# Reshaping a nanobody against an antibiotic biosynthesis monooxygenase

A phenylalanine on one of the target's strands offered the starting nanobody both a backbone to pair with and a ring to rest against. The target was an antibiotic biosynthesis monooxygenase from Alphaproteobacteria, possibly a single domain of it. All structures and effects here came from computer modelling, and none was measured.

Target sequence: MYKFIITIDCEPGTRARILARAPEAQKATRSEPGCLEYDFYACTDNPDRLVFVEAWIDEAAHAFHMEQAHTKSFISYHEQFHERFSFETINVAGSGRDEEQDHDD

Starting nanobody: QVQLQESGGGLVQAGGSLRLSCAASGRTHGLFTMGWFRQAPGKEREFVATVNYYTDRTVYADFVKGRFTLSRDNAKNMVYLQMNSLKPEDTAVYYCGASTISAKEIRRSDMDYWGQGTQVTVSS

The two are predicted to dock like this:
Amino acid sequence: MYKFIITIDCEPGTRARILARAPEAQKATRSEPGCLEYDFYACTDNPDRLVFVEAWIDEAAHAFHMEQAHTKSFISYHEQFHERFSFETINVAGSGRDEEQDHDD
Amino acid sequence: QVQLQESGGGLVQAGGSLRLSCAASGRTHGLFTMGWFRQAPGKEREFVATVNYYTDRTVYADFVKGRFTLSRDNAKNMVYLQMNSLKPEDTAVYYCGASTISAKEIRRSDMDYWGQGTQVTVSS
């Protein structure tokens, strides 16, 4: 399993624009092979912070997702409103499941 | 762990051109931003140009003024900086940087990984 968190710090007043597109993005992404989770969360006490949690069966499924036209379109849209966009991979302790290493470090 | 390797630096006459290359290797998934900073002797490392890995959106420092072009290869783990109309003030060590962060204004502190740098020297 390949799981990560994306945090977006939006320009003031723009989070709602991204959220308005979220149902369409969720529908398209959840239909993709290997999509396990694709969920959006609004920070309760920071009106400009949006978090999404994604889980994919493996890194290859996520790589395929990143090449889809709907994915590129959505990223191109919400980039307009970022102050920042960050990406953090989550490793689960004792996990020997579907997570794949690129190299033996 | 991500490794960045610059190449293409050297000595060139004013008005000349150089093409810098940066290859990223290792665990490169989620690196949305790659680009170039430079550091002249006694100066702070300053932003030159960045590109978003998946959208090819490029941001340039104002001093570039169309003289430099940032591009990436179809392999998506390689970026190039084509430097034309070089001036003596472009003399610096040029560093490739990569980040999991995409932002309208990329700062030095936003970069997660750095290469070792490649020297560019422009003689008058």
């Amino acid at each position: 399993m390949y799981k990560f968190i994306i945090t977006i710090d939006c320009e003031p007043g723009t989070r709602a624009r991204i959220l308005a597109r979220a149902p369409e993005a969720q529908k398209a992404t959840r239909s993709e092979p290997g999509c396990l989770e694709y969920d959006f969360y609004a920070c309760t006490d920071n009106p400009d912070r949006l978090v999404f949690v994604e889980a994919w069966i493996d890194e290859a499924a996520h790589a395929f997702h990143m090449e889809q036209a709907h994915t590129k379109s959505f990223i191109s849209y919400h980039e307009q409103f970022h102050e920042r966009f960050s990406f953090e991979t989550i490793n689960v302790a004792g996990s020997g499941r579907d997570e794949e290493q690129d190299h033996d470090d | 762990q991500v490794q960045l390797q610059e190449s293409g630096g050297g000595l060139v006459q004013a008005g000349g051109s150089l093409r810098l290359s940066c290859a990223a290797s290792g665990r490169t998934h989620g690196l949305f931003t790659m680009g170039w900073f430079r550091q002249a002797p006694g100066k702070e490392r300053e932003f030159v140009a960045t590109v978003n890995y998946y959208t090819d959106r490029t941001v340039y420092a104002d001093f570039v003024k169309g003289r430099f072009t940032l591009s990436r290869d179809n392999a998506k783990n390689m970026v190039y900086l084509q430097m034309n109309s070089l001036k003596p003030e472009d003399t610096a060590v040029y560093y490739c940087g990569a980040s999991t962060i995409s932002a309208k204004e990329i700062r030095r502190s936003d970069m997660d990984y750095w290469g070792q740098g490649t020297q560019v020297t422009v003689s008058s």

Numbering ran sequentially along each chain, not by an antibody scheme. That phenylalanine, target F85, lay in a strand with R84, S86 and F87, which mainly met the binder's CDR3. CDR2 reached helical target residues M66 and E79, while CDR1 touched target Y2, E59, F85 and F87.

Each mutant was built on and compared with the working design, the best so far. Replacements always refer to the binder.

## 1. R27->K, Y53->R, D56->G

R27 in CDR1 grazed the target's tail, while Y53 and D56 in CDR2 made no lasting contact. The predicted call was enhanced binding, and this became the working design. K27 formed a salt bridge with target E59, a plausible source of the gain.

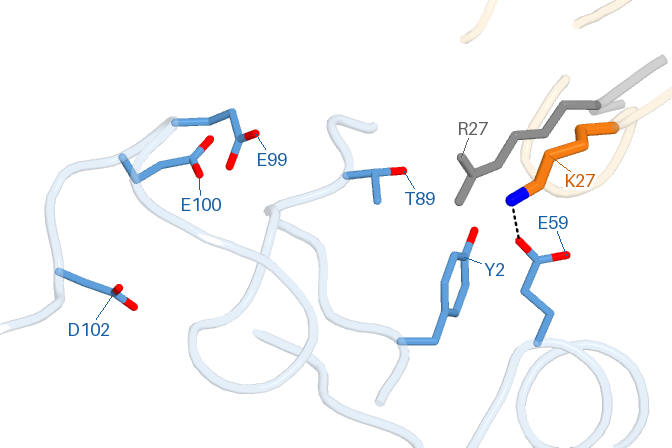
R27->K near target Y2 and E59, with the old side chain gray, the new one orange and target residues blue. Each close-up shows one of several predicted models, with close polar atoms joined by dashes; the discussion ignores those that don't recur across predictions.

## 2. A103->D, D110->Y

In CDR3, A103 lay against target R84 and D110 formed a salt bridge with it. Together, the replacements appeared to disfavor predicted binding strongly and were dropped. The complex could not be modelled reliably, but tyrosine lacked the charge to pair with the arginine.

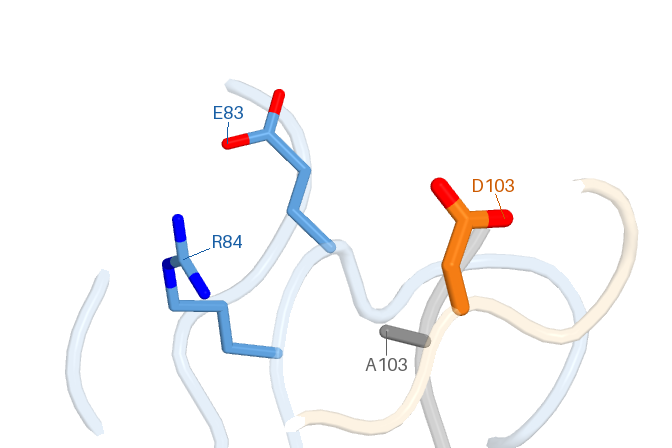
A103->D beside target E83 and R84.

## 3. G30->I, R57->N, K104->R

G30 brushed target F87, R57 rested on target E79, and K104 bridged to target E11 while pairing backbones with E83. What followed was a predicted impairment, so the working design stayed. The binder's placement was uncertain, leaving the cause open.

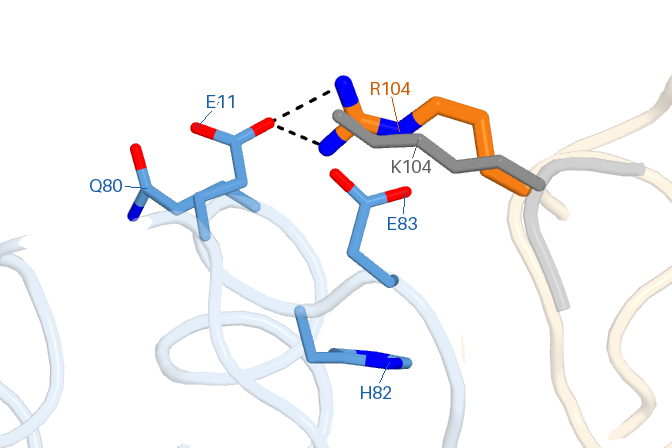
K104->R near target E11 and E83.

## 4. G30->I, A103->S, K104->R

The replacements at 30 and 104 returned, joined by serine for the alanine against target R84. Predicted affinity fell, and the mutant was discarded without yielding a dependable structure. The pair shared with mutant 3 was suspect, though neither member was tested alone.

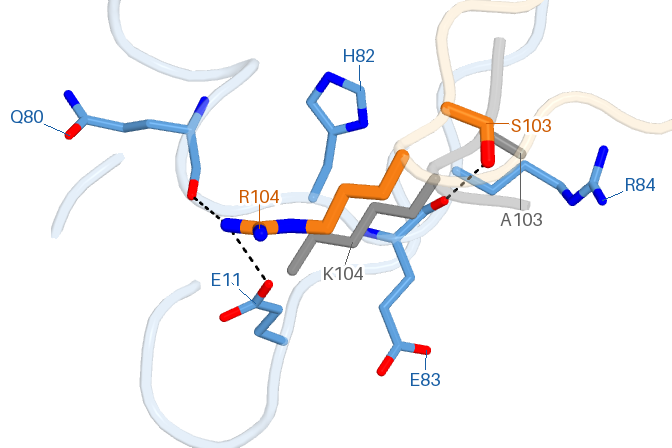
K104->R and A103->S near target E11, E83 and R84.

## 5. G30->D, Y54->F

G30 sat at the edge of target F87, and Y54 lay on target M66. The prediction was reduced binding, and neither replacement was kept. No trustworthy pose emerged, although a carboxylate may have suited the aromatic neighborhood poorly.

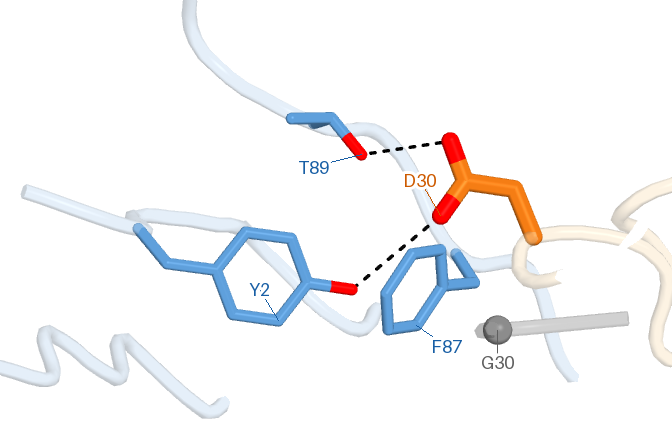
G30->D near target Y2 and F87.

## 6. G30->L, N52->Y, I101->L

G30 hardly reached target F87, N52 hydrogen-bonded to target E79, and I101 contacted target R84 and S86. This set appeared to favor binding in the model and was carried forward.

L30 packed against F87, Y52 against E79 and L101 against R84. Binder Y54 gained target K72 and I75, binder H29 moved from target Y2 and E59 to M66, and binder R57 left E79. Broader nonpolar packing probably helped. Leucine, which branches farther from the backbone, may also have fitted position 30 better than isoleucine.

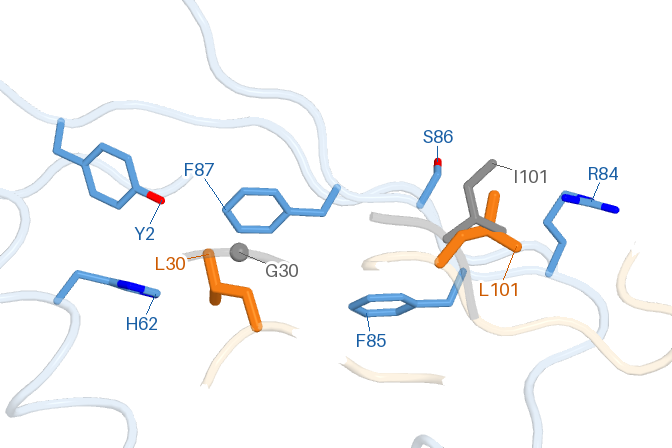
I101->L and G30->L near target R84, S86 and F87.

## 7. T100->L, M111->I, D112->A

Of these CDR3 residues, only T100 met the target, lightly, at F85 and F87. The computed consequence was impaired binding, and the mutant was set aside. L100 merely skimmed F85 and the others stayed clear, so contacts explained little.

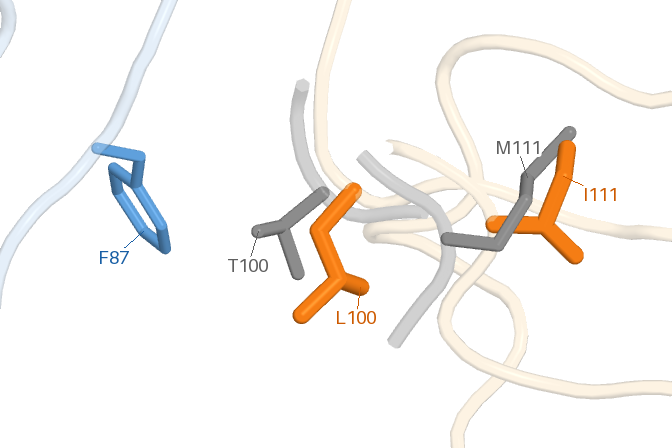
T100->L and M111->I near target F87.

## 8. L31->I, T100->L, D112->A

L31 in CDR1 and D112 had no regular partner, while T100 skimmed the target's phenylalanines. Expected affinity dropped, and the working design stood. Contacts at these positions were essentially unchanged. The replacements shared with mutant 7 may have disturbed the shape of CDR3.

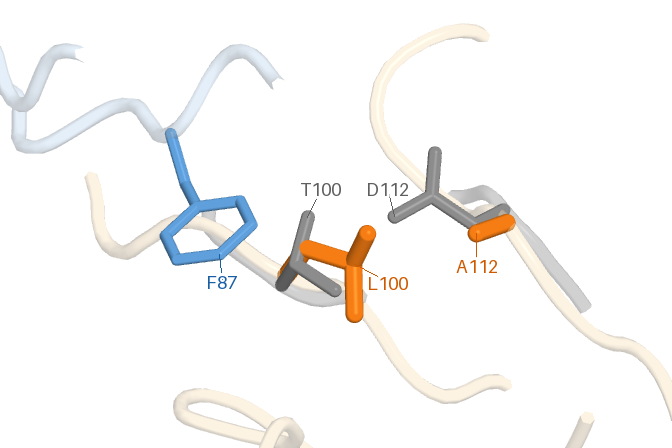
T100->L and D112->A near target F87.

## 9. S102->V, A103->D

S102 hydrogen-bonded to target H82 and paired backbones with F85, while A103 leaned on target R84. The predicted call was greatly reduced binding, and both were rejected. With no reliable model, crowding of the strand pairing was only a guess. Aspartate at 103 had now featured in two large losses despite the nearby arginine.

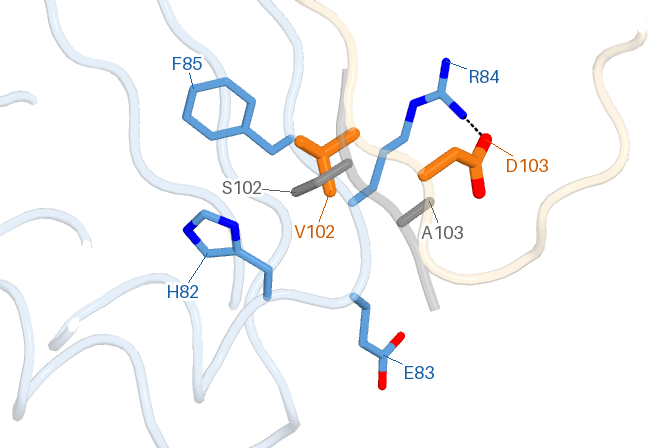
S102->V and A103->D near target H82, R84 and F85.

## 10. F32->Y, Y54->M, G56->R

F32 packed against target I75 and F85. Y54 spanned target K72, I75, S76 and E79, and G56 just reached E79. In combination, the replacements appeared to disfavor predicted binding heavily and were not retained.

Y32 added a hydrogen bond to E79, but M54 kept only K72 and I75, R56 found no partner, and binder T55 lost target Q80. A looser CDR2 hold on the helix probably outweighed the new bond.

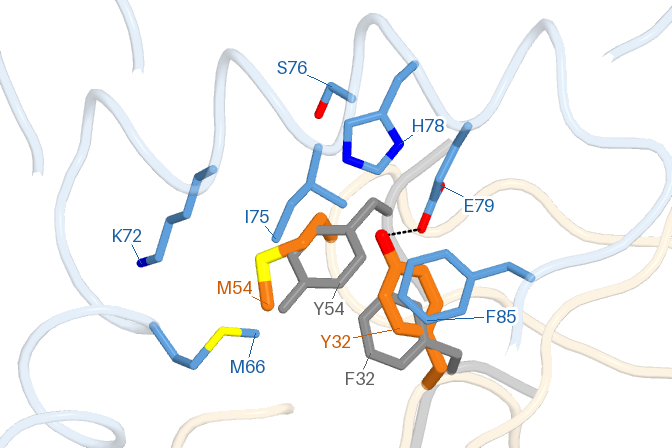
Y54->M and F32->Y near target K72, I75, E79 and F85.

## 11. L31->I, T33->D

Neither CDR1 residue made sustained contact with the target. A predicted enhancement followed, giving a new working design. I31 and D33 also stayed off the target, while binder T55 shifted from target Q80 to S76. The benefit may have come indirectly, through loop positioning.

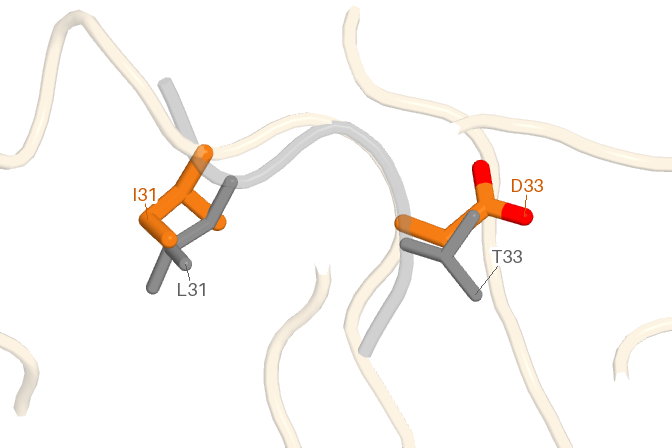
L31->I and T33->D, with no target residue close enough to draw.

## 12. T55->S, L101->I

T55 touched target S76 and bonded to E79 through both backbone and side chain. L101 lay across target R84 and S86. Modelled affinity declined, and the mutant was dropped. S55 kept the bonds but lost S76, while I101 lost R84. Isoleucine may have covered the strand less well, though its effect was not isolated.

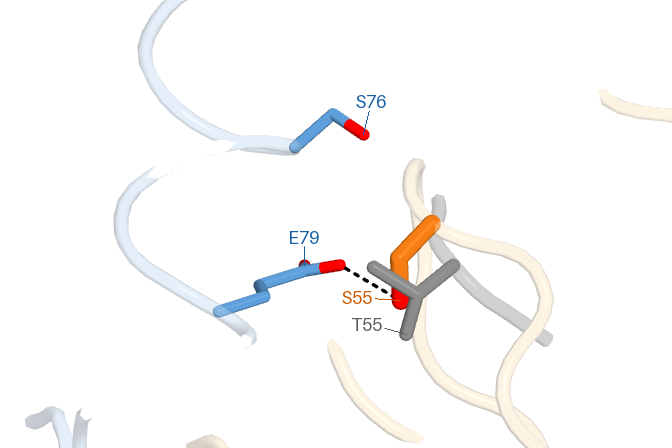
T55->S beside target S76 and E79.

## 13. K27->Y, S102->T, R107->K

K27 bridged to target E59, S102 bonded to target H82 and F85, and R107 sat near the like charge of target R84. The prediction was much weaker binding, so nothing was kept. The pose was unreliable, but losing the charge at 27 and branching at 102 were both plausible costs.

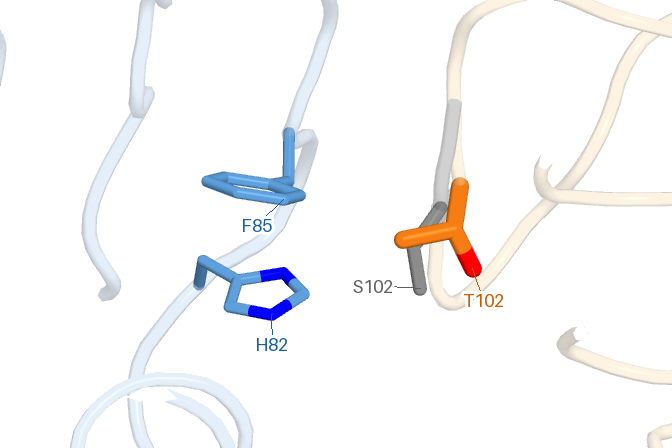
S102->T beside target H82 and F85.

## 14. T55->G, R108->A

T55 contacted target S76 and E79, whereas R108 in CDR3 had no stable partner. The pair appeared to favor predicted binding and entered the working design.

G55 kept the backbone bond to E79, binder G56 added another, and binder Y52 bonded to the backbone of target H82. Binder S102 lost its bond to H82, and binder K104 lost its salt bridges to target E11 and E83. Glycine may have let the loop curl around E79 in a way that threonine and serine could not.

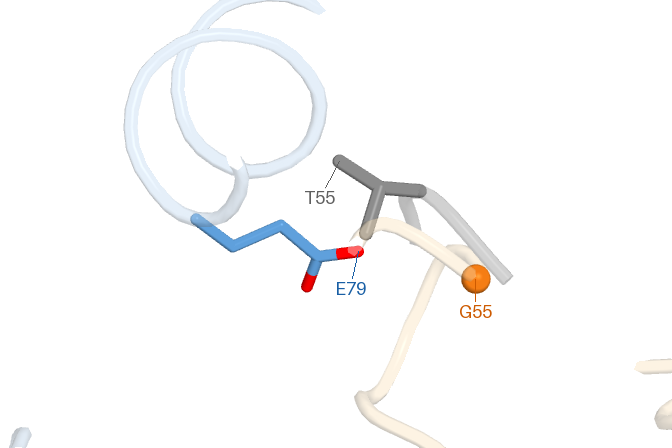
T55->G near target E79, with the old binder laid onto the new pose.

## 15. Y52->W, R53->D

Y52 lay against target E79 and H82 and bonded to the latter's backbone. R53 offered its own backbone to E79. The computed result was severe impairment, and the mutant was abandoned. No credible pose was found, but tryptophan's bulk or an added acid near E79 could have been responsible.

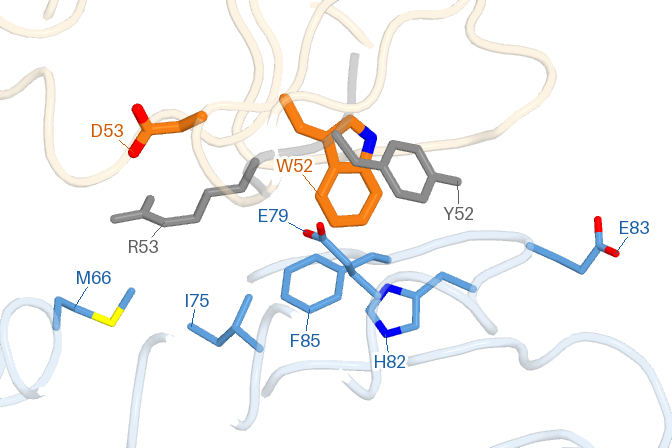
Y52->W and R53->D near target E79 and H82.

## 16. T100->I, D110->L

T100 now rested on target F87, and D110 still paired with target R84. Predicted affinity fell sharply, leaving the working design in place. I100 kept F87, but L110 made no lasting contact, and binder F32 lost target M66 and I75. As in mutant 2, the missing salt bridge was a likely cause.

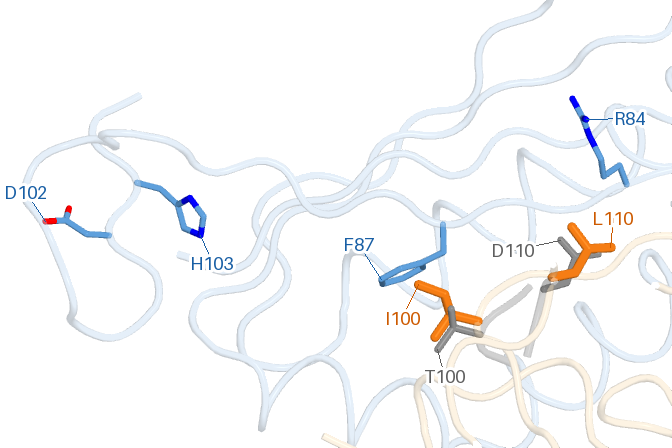
T100->I and D110->L near target R84 and F87.

## 17. K27->R, Y52->N, S102->L

K27 paired with target E59, Y52 engaged target E79 and H82, and S102 was backbone-bonded to target F85. The predicted call was a large loss of binding, and the mutant was rejected.

R27 kept the salt bridge, but N52 lost H82, and L102 traded the backbone bond for packing on F85. Binder G55 and G56 released E79. New contacts from binder H29 to target E59 and binder K104 to target E83 apparently could not offset the lost backbone bonds.

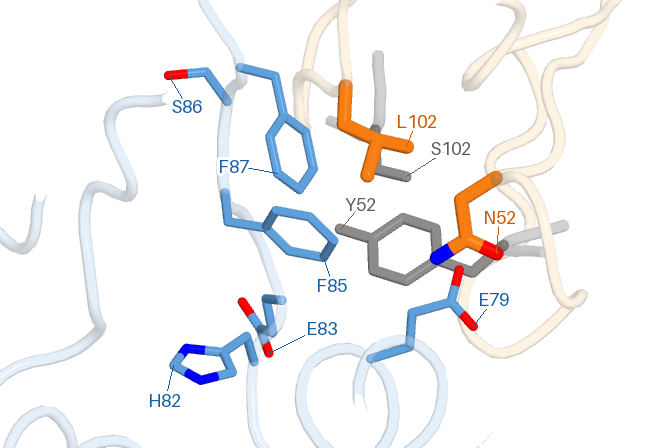
S102->L and Y52->N near target E79, H82 and F85.

## The resulting design

Mutant 14 was the best overall, with a confidently modelled interface and far better predicted binding than the start. It combined the replacements of mutants 1, 6, 11 and 14.

Final nanobody: QVQLQESGGGLVQAGGSLRLSCAASGKTHLIFDMGWFRQAPGKEREFVATVYRYGGRTVYADFVKGRFTLSRDNAKNMVYLQMNSLKPEDTAVYYCGASTLSAKEIRASDMDYWGQGTQVTVSS

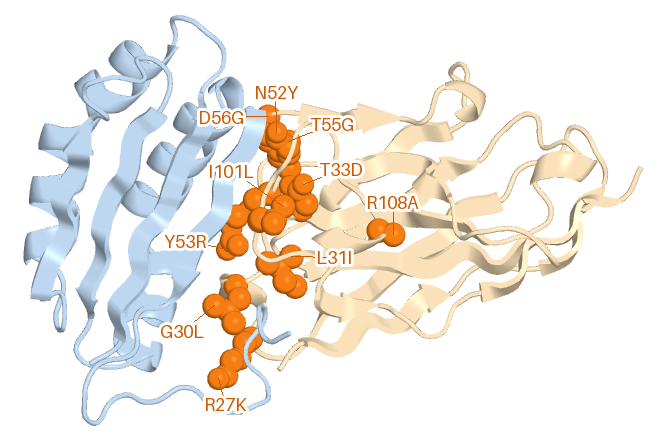
The whole final complex, with the target pale blue, the binder pale orange and side chains that differ from the start as orange spheres.

## What this target wants

The predictions favored a CDR2 that surrounded target E79 with backbone hydrogen bonds from positions 53 to 56, with glycines at 55 and 56. Tyrosines flanked this turn, Y52 reaching target H82 and Y54 lying along the helix at K72, I75 and S76. Binder F32 covered target M66, I75 and F85.

Along the target's strand, they favored small residues at binder 102 and 103, with S102 and K104 pairing backbones with target F85 and E83. Binder T100 and L101 packed on target F87 and S86. Complementary charges completed the interface, with binder D110 at target R84, K27 at target E59 and R57 at target E11.

The models argued against larger side chains at 102, aspartate at 103, bulkier nonpolar residues at 100, losing the acid at 110 and replacing either CDR2 tyrosine. Because every mutant combined replacements, these preferences remained inferences for any single position.